# Substitutions in a nanobody against a bacterial DNA methyltransferase

The target was a bacterial 6-O-methylguanine DNA methyltransferase, DNA binding domain protein.

Target sequence: MKNKKDNIFEEIYKIVKKIPCGKVATYGQIAIMIGNPRLSRVVGYAMSSCPYKDVPCHRVVNRFGELAKTFGENGSEEQKIRLENEEVYVEESGCVDLKEYIWNGK

Starting nanobody, numbered sequentially: EVQLVESGGGLVQPGRSLTLSCAASGFTIYNVAMGWYRQAPGKQRELVAAIFFGATYYADSVKGRFTISRDNAKNSIYLQMNSLRPEDTALYYCAAFIFNFGDYRDYWGQGTQVTVSS

Predicted structure:
């Protein structure tokens, strides 16, 4: 039987798989889409714990557009490379411009 | 200082409409998840609707009748409530959900009463 925590991670991953190439989403946006806006921290844990290569966790950033410090072995640099390969510009500050790149959730 | 001020509640007859407003201050709503909750007497507070950029959520009990929206220029969110029913009677709260590294904060208004009765 699946643990209820494992069920919520799988729901999160299903939504993250919908983020289009060339777009980003925020932890809070994903929390809304699973029906509980209070779960942004849980979304963060799901991103850091993701066991799947085909789930685009690199497309998830915080509400300021900042990349994760602990993404992969090289932290935010690895996430930056993956985003730039998708033509998402990462500013010198380490942020993505949410006005340009935010996914509309559809 | 973060403040959320709800307005627009009142007493209405079944089938009528109301628009709730929530004015935010102390932060910009642009990059903050926001929502409406309600609490009826003797019941737990429940999520009614939430919004963040283009993403929205609605409780099953209000889908098709209620619409959440936001106006970044007025730093406000709204809840349009159509086809109101007696079971929509509740105290309605505006909420903001802010997650920064290592810390999660939610902020709440004082609520505005909606009463649906003949």
């Amino acid at each position: 039987m699946k643990n209820k925590k494992d069920n919520i991670f799988e729901e999160i991953y299903k939504i993250v798989k919908k983020i289009p190439c060339g777009k980003v989403a925020t932890y809070g946006q994903i929390a809304i889409m699973i029906g509980n806006p209070r779960l942004s921290r849980v979304v963060g844990y799901a991103m850091s714990s993701c066991p799947y290569k085909d789930v685009p966790c690199h497309r998830v950033v915080n509400r300021f557009g900042e990349l994760a410090k602990t993404f992969g072995e090289n932290g935010s640099e690895e996430q930056k490379i993956r985003l730039e390969n998708e033509e998402v510009y990462v500013e010198e500050s380490g942020c993505v411009d949410l006005k340009e790149y935010i996914w509309n959730g559809k | 200082e973060v403040q959320l001020v709800e307005s627009g509640g009142g007493l209405v007859q079944p089938g009528r409409s109301l628009t709730l407003s929530c004015a935010a201050s102390g932060f910009t709503i642009y990059n903050v998840a926001m929502g409406w909750y309600r609490q009826a007497p003797g019941k737990q507070r429940e999520l009614v609707a939430a919004i963040f950029f283009g993403a929205t959520y609605y409780a099953d009990s209000v889908k098709g009748r209620f619409t959440i929206s936001r106006d970044n220029a007025k730093n406000s969110i709204y809840l349009q409530m159509n086809s109101l029913r007696p079971e929509d009677t509740a105290l309605y709260y505006c909420a903001a959900f802010i997650f920064n590294f290592g810390d999660y904060r939610d902020y709440w208004g004082q609520g505005t009463q909606v009463t649906v009765s003949s």

All structures and binding effects here were predicted by a model, so experiments might show something different.

## 1. G54->V and N100->S

In the starting nanobody, G54 of CDR2 grazed target N104, and N100 of CDR3 hydrogen-bonded to target R63. Replacing both was predicted to diminish binding greatly, so the start remained the incumbent. No reliable complex emerged, leaving it unclear whether lost glycine flexibility or the shorter serine was responsible.

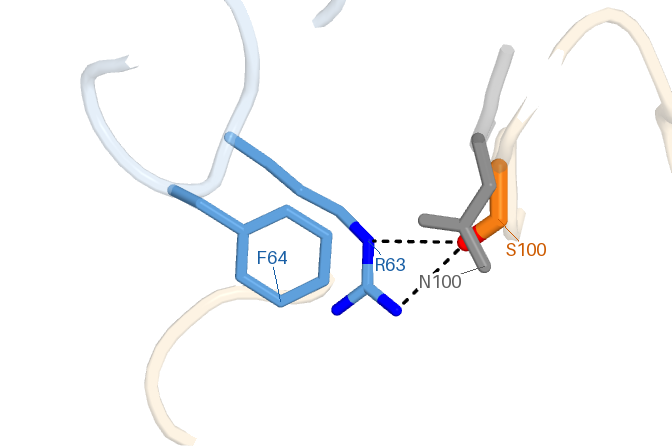
N100->S beside target R63 and F64, with the old side chain gray, the new one orange and target residues blue. In every panel, a dashed line is a polar contact in that particular model; the text counts only contacts that most of the models share.

## 2. Y30->H and I51->M

Y30 of CDR1 lay against target K99, while I51 of CDR2 brushed target I32. This design ranked worse than the incumbent. Neither new residue held a steady contact, and the nanobody shifted, trading several contacts elsewhere. Histidine may have covered the lysine's hydrocarbon stem less well.

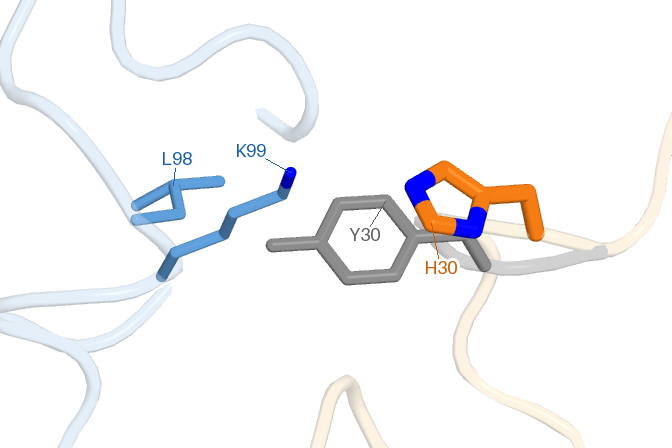
Y30->H near target L98 and K99.

## 3. Y30->F and A50->I

Y30, beside target K99, lost its hydroxyl, and A50 of CDR2, which rested on target I32, was enlarged. The modelled interaction got much weaker. The nanobody could not be placed with confidence; crowding by isoleucine was one possible cause.

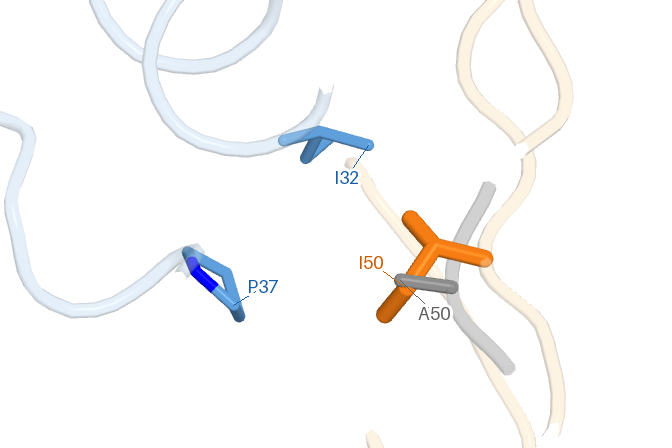
A50->I with target I32 and P37.

## 4. Y30->Q and N31->R

In CDR1, Y30 touched target K99, and N31 hydrogen-bonded to both the side chain and backbone of target R63. The substitutions were predicted to weaken binding. Q30 hardly reached the lysine, while R31 met target F64 and bonded to target R63 only through its own backbone. Asparagine's compact amide probably fitted better.

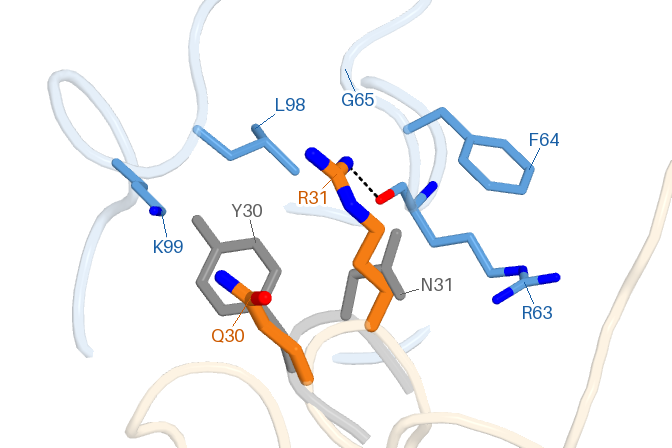
N31->R and Y30->Q among target R63, F64, G65, L98 and K99.

## 5. A55->V and F99->D

A55 of CDR2 contacted target Q29 and M33, and F99 of CDR3 lay on target S40 and R41. Predicted to boost binding, this design became the incumbent. V55 kept alanine's partners, and the backbone of D99 hydrogen-bonded to target R63. Nanobody F101 and Y104 also reached target E66 and S40, respectively. Either fuller hydrophobic packing or an acid near the target's arginines could have helped.

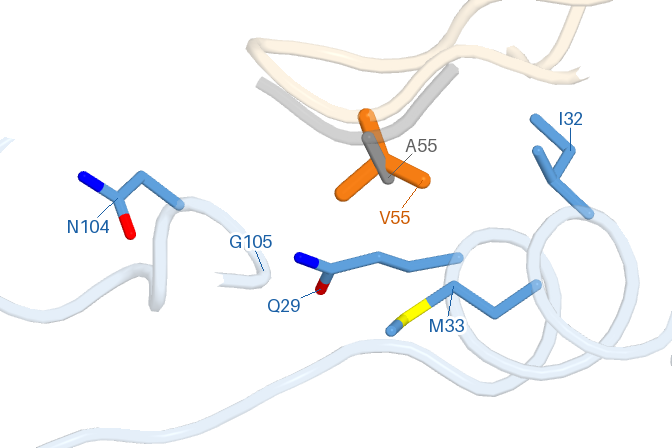
A55->V with target Q29, I32, M33, N104 and G105.

## 6. F101->H

F101 of CDR3 leaned on target F64 and E66. With histidine there, the modelled interaction got stronger, and the substitution was carried forward. H101 retained the F64 contact and hydrogen-bonded to target E66, suggesting that a polar ring suited this acidic neighbour. Nanobody F53 also gained packing and a backbone hydrogen bond with target Q29.

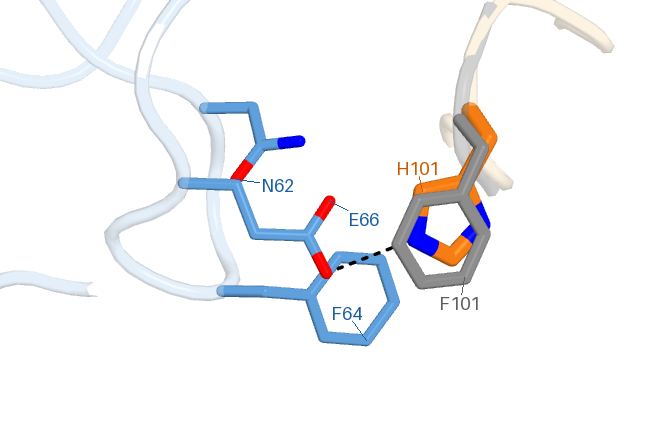
F101->H beside target N62, F64 and E66.

## 7. A50->G and V55->E

Both CDR2 residues touched target I32, and V55 also met target Q29 and M33. The pair was predicted to be strongly deleterious. The nanobody moved, with G50 scarcely reaching target I32, E55 settling against target N104, and F52 losing target G28 and I32. Removing a methyl group and adding a charge probably disrupted a largely hydrophobic patch.

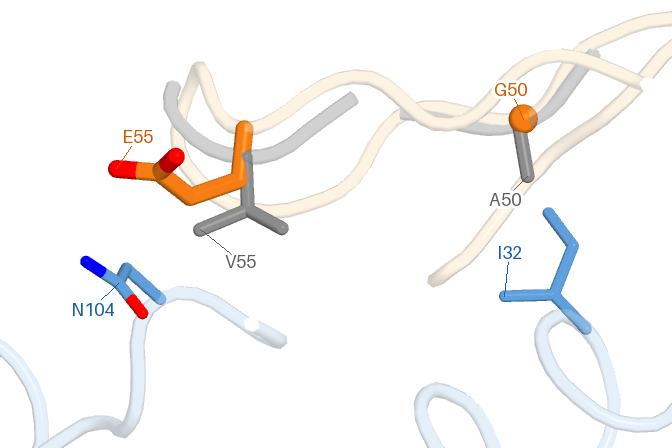
V55->E and A50->G near target I32 and N104, with the old binder overlaid on the new pose.

## 8. F97->H

F97 of CDR3 sat against target P37 and R38. Histidine was predicted to be neutral, and the incumbent stayed. H97 kept the same partners, so a flat ring of either kind seemed sufficient.

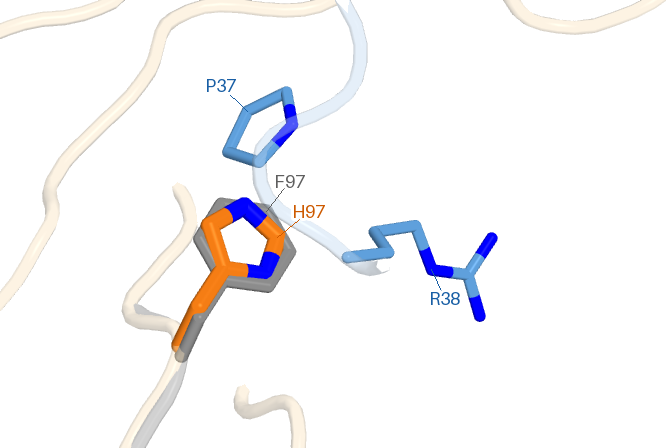
F97->H against target P37 and R38.

## 9. Y104->E

Y104 of CDR3 contacted target S40 and R41. The design ranked about level with the incumbent and was not adopted. E104 formed a salt bridge with target R41, which also bonded to the backbone of nanobody G102. Lost packing and the cost of desolvating charges may have offset these gains.

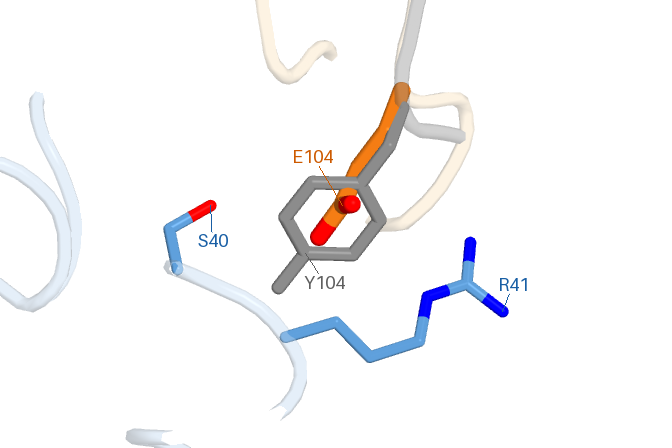
Y104->E with target S40 and R41.

## 10. A50->R

The small A50, next to target I32, became a long, charged residue. This alone was predicted to weaken binding severely. No dependable binding arrangement was found, consistent with a site too tight or too hydrophobic for arginine.

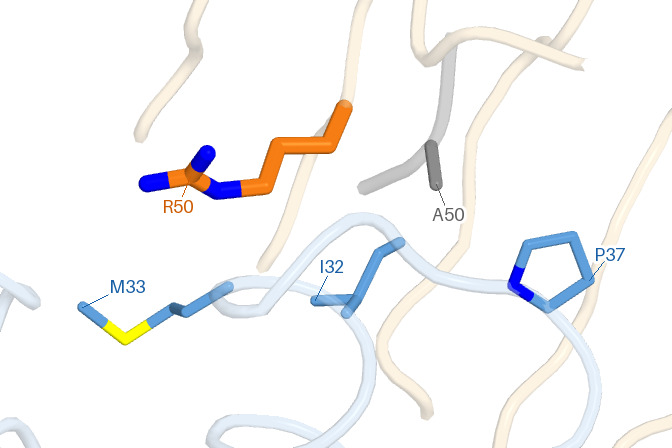
A50->R near target I32, M33 and P37.

## 11. F53->P and Y104->N

F53 of CDR2 nestled among target T26, Q29, L98 and I102, its backbone bonded to Q29, while Y104 touched target S40 and R41. The design ranked far worse. P53 only skimmed target Q29 and W103, although nanobody N104 hydrogen-bonded to target S40. Proline lacks both an aromatic ring and a backbone NH, which may explain the loss.

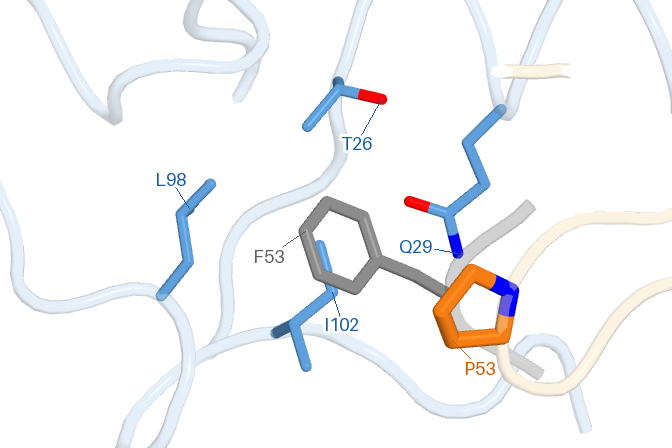
F53->P among target T26, Q29, L98 and I102.

## 12. Y30->K and Y104->R

Positive charges replaced the tyrosines that lay on target K99 and on target S40 and R41, respectively. The modelled interaction got weaker. K30 found no lasting contact, and R104 hydrogen-bonded to target S40 but sat close to target R41. Repulsion between like charges was plausible at either site.

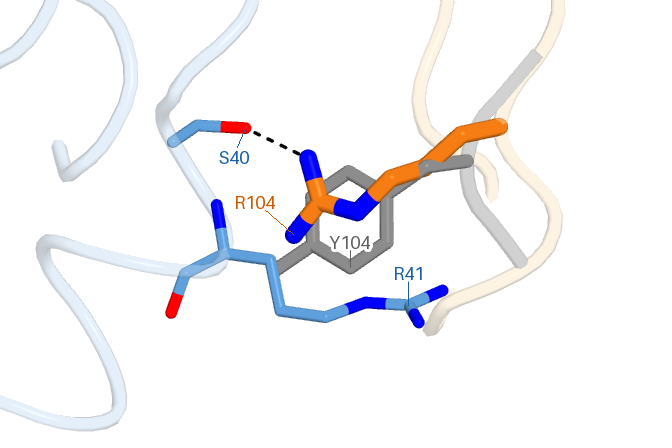
Y104->R beside target S40 and R41.

## 13. Y57->K

Y57 of CDR2 covered target I32 and G35. Predicted binding was essentially unchanged, and tyrosine was retained. K57 touched the same residues, perhaps because its hydrocarbon stem could stand in for the ring.

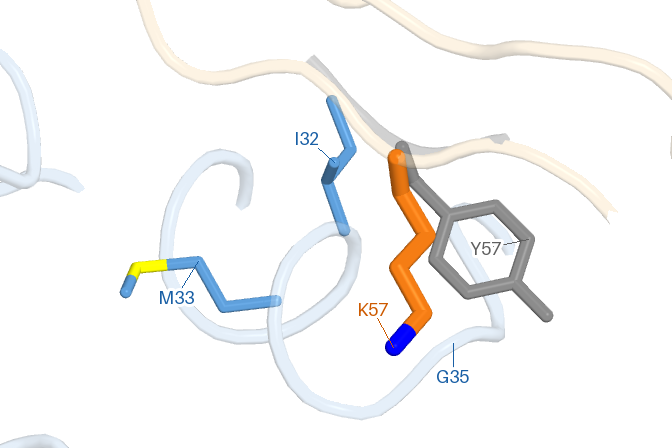
Y57->K with target I32, M33 and G35.

## 14. F53->I and G102->R

F53 spanned target T26, Q29, L98 and I102, whereas G102 of CDR3 only grazed target R41. Together the substitutions were predicted to diminish binding. I53 kept just target I102, and R102 remained at the margin. A new salt bridge from nanobody D99 to target R41 apparently could not make up for the reduced CDR2 packing.

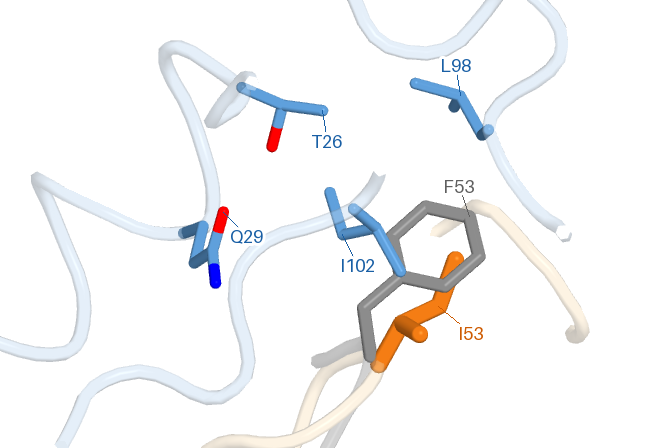
F53->I among target T26, Q29, L98 and I102.

## 15. F52->L and H101->R

F52 of CDR2 lay across target T26, G28, Q29 and I32, while H101 touched target F64 and hydrogen-bonded to target E66. The pair was predicted to strengthen binding, giving a new incumbent. L52 kept only target G28 and Q29, but nanobody A33 reached target I32. R101 held target F64 and formed a salt bridge with target E66. That pairing may have helped, though neither substitution was tested alone.

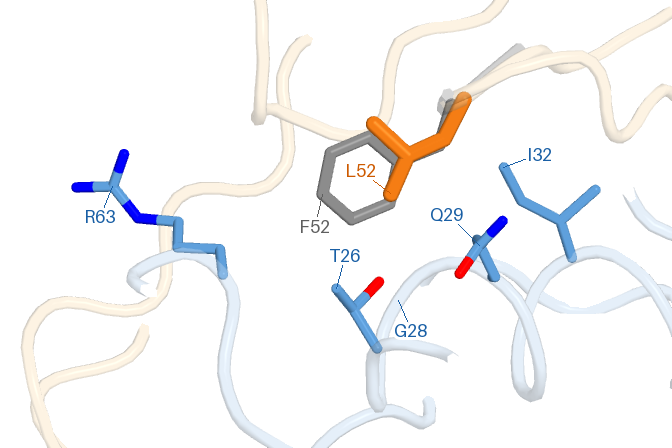
F52->L with target T26, G28, Q29, I32 and R63.

## 16. Y30->S and F53->G

Rings were removed from Y30, on target K99, and from F53, on target T26, Q29, L98 and I102. The result ranked worse than the incumbent. Neither small replacement stayed in touch with the target, pointing to lost packing as the likely cause.

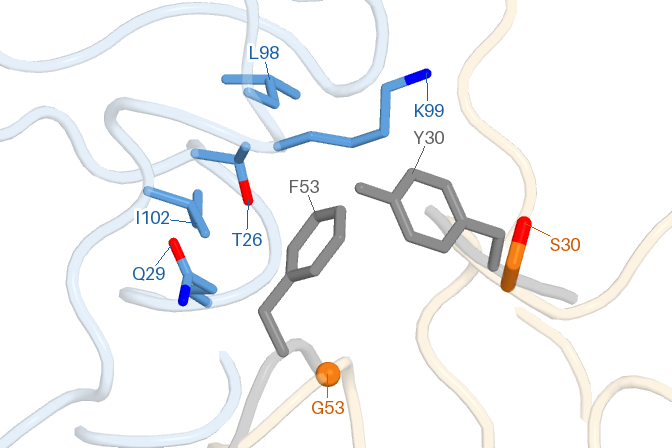
F53->G and Y30->S near target T26, Q29, L98, K99 and I102.

## 17. R101->Y and D106->E

In CDR3, R101 formed a salt bridge with target E66, and D106 with target R38. The combination was predicted to be neutral, so the incumbent stood. E106 preserved its bridge, while Y101 simply rested against target F64 and E66. A charge at position 101 therefore seemed dispensable, unless E106 compensated.

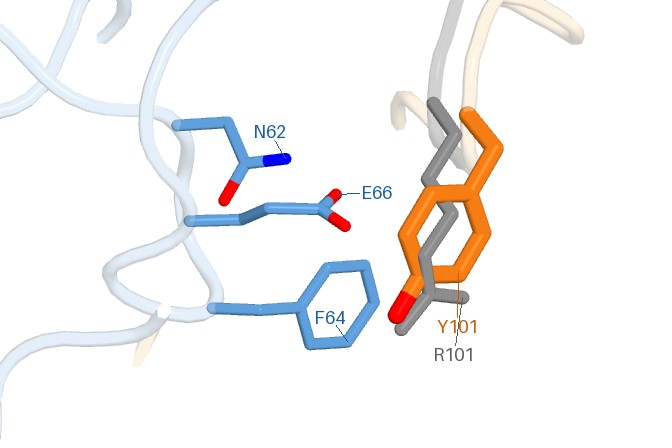
R101->Y beside target N62, F64 and E66.

## What the predictions favored

Design 15 was the best overall. It carried F52->L, A55->V, F99->D and F101->R, ranked far better than the start, and had a confidently predicted interface.

Final sequence: EVQLVESGGGLVQPGRSLTLSCAASGFTIYNVAMGWYRQAPGKQRELVAAILFGVTYYADSVKGRFTISRDNAKNSIYLQMNSLRPEDTALYYCAAFIDNRGDYRDYWGQGTQVTVSS

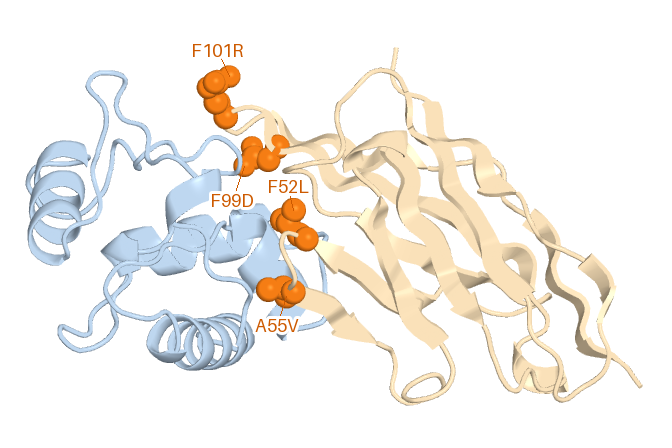
The final complex, with the target pale blue, the binder pale orange and side chains that differ from the start as orange spheres.

The predictions favored close hydrophobic packing of CDR2 on the target helix bearing Q29, I32 and M33: a small alanine at 50, valine at 55, and an aromatic F53 extending to target L98 and I102. Around this, they favored polar partners for the target's charges: N31, N100 and the D99 backbone for target R63, an acid at 106 for target R38, and a large side chain with a polar group at 101 for target F64 and E66. Nanobody positions 57, 97 and 104 each tolerated a polar replacement without gain.

The clearest thing to avoid was arginine at 50. Every design that altered Y30, A50 or F53 ranked worse, as did those placing an acid at 55 or a positive charge at 104, though most of that evidence came from paired substitutions.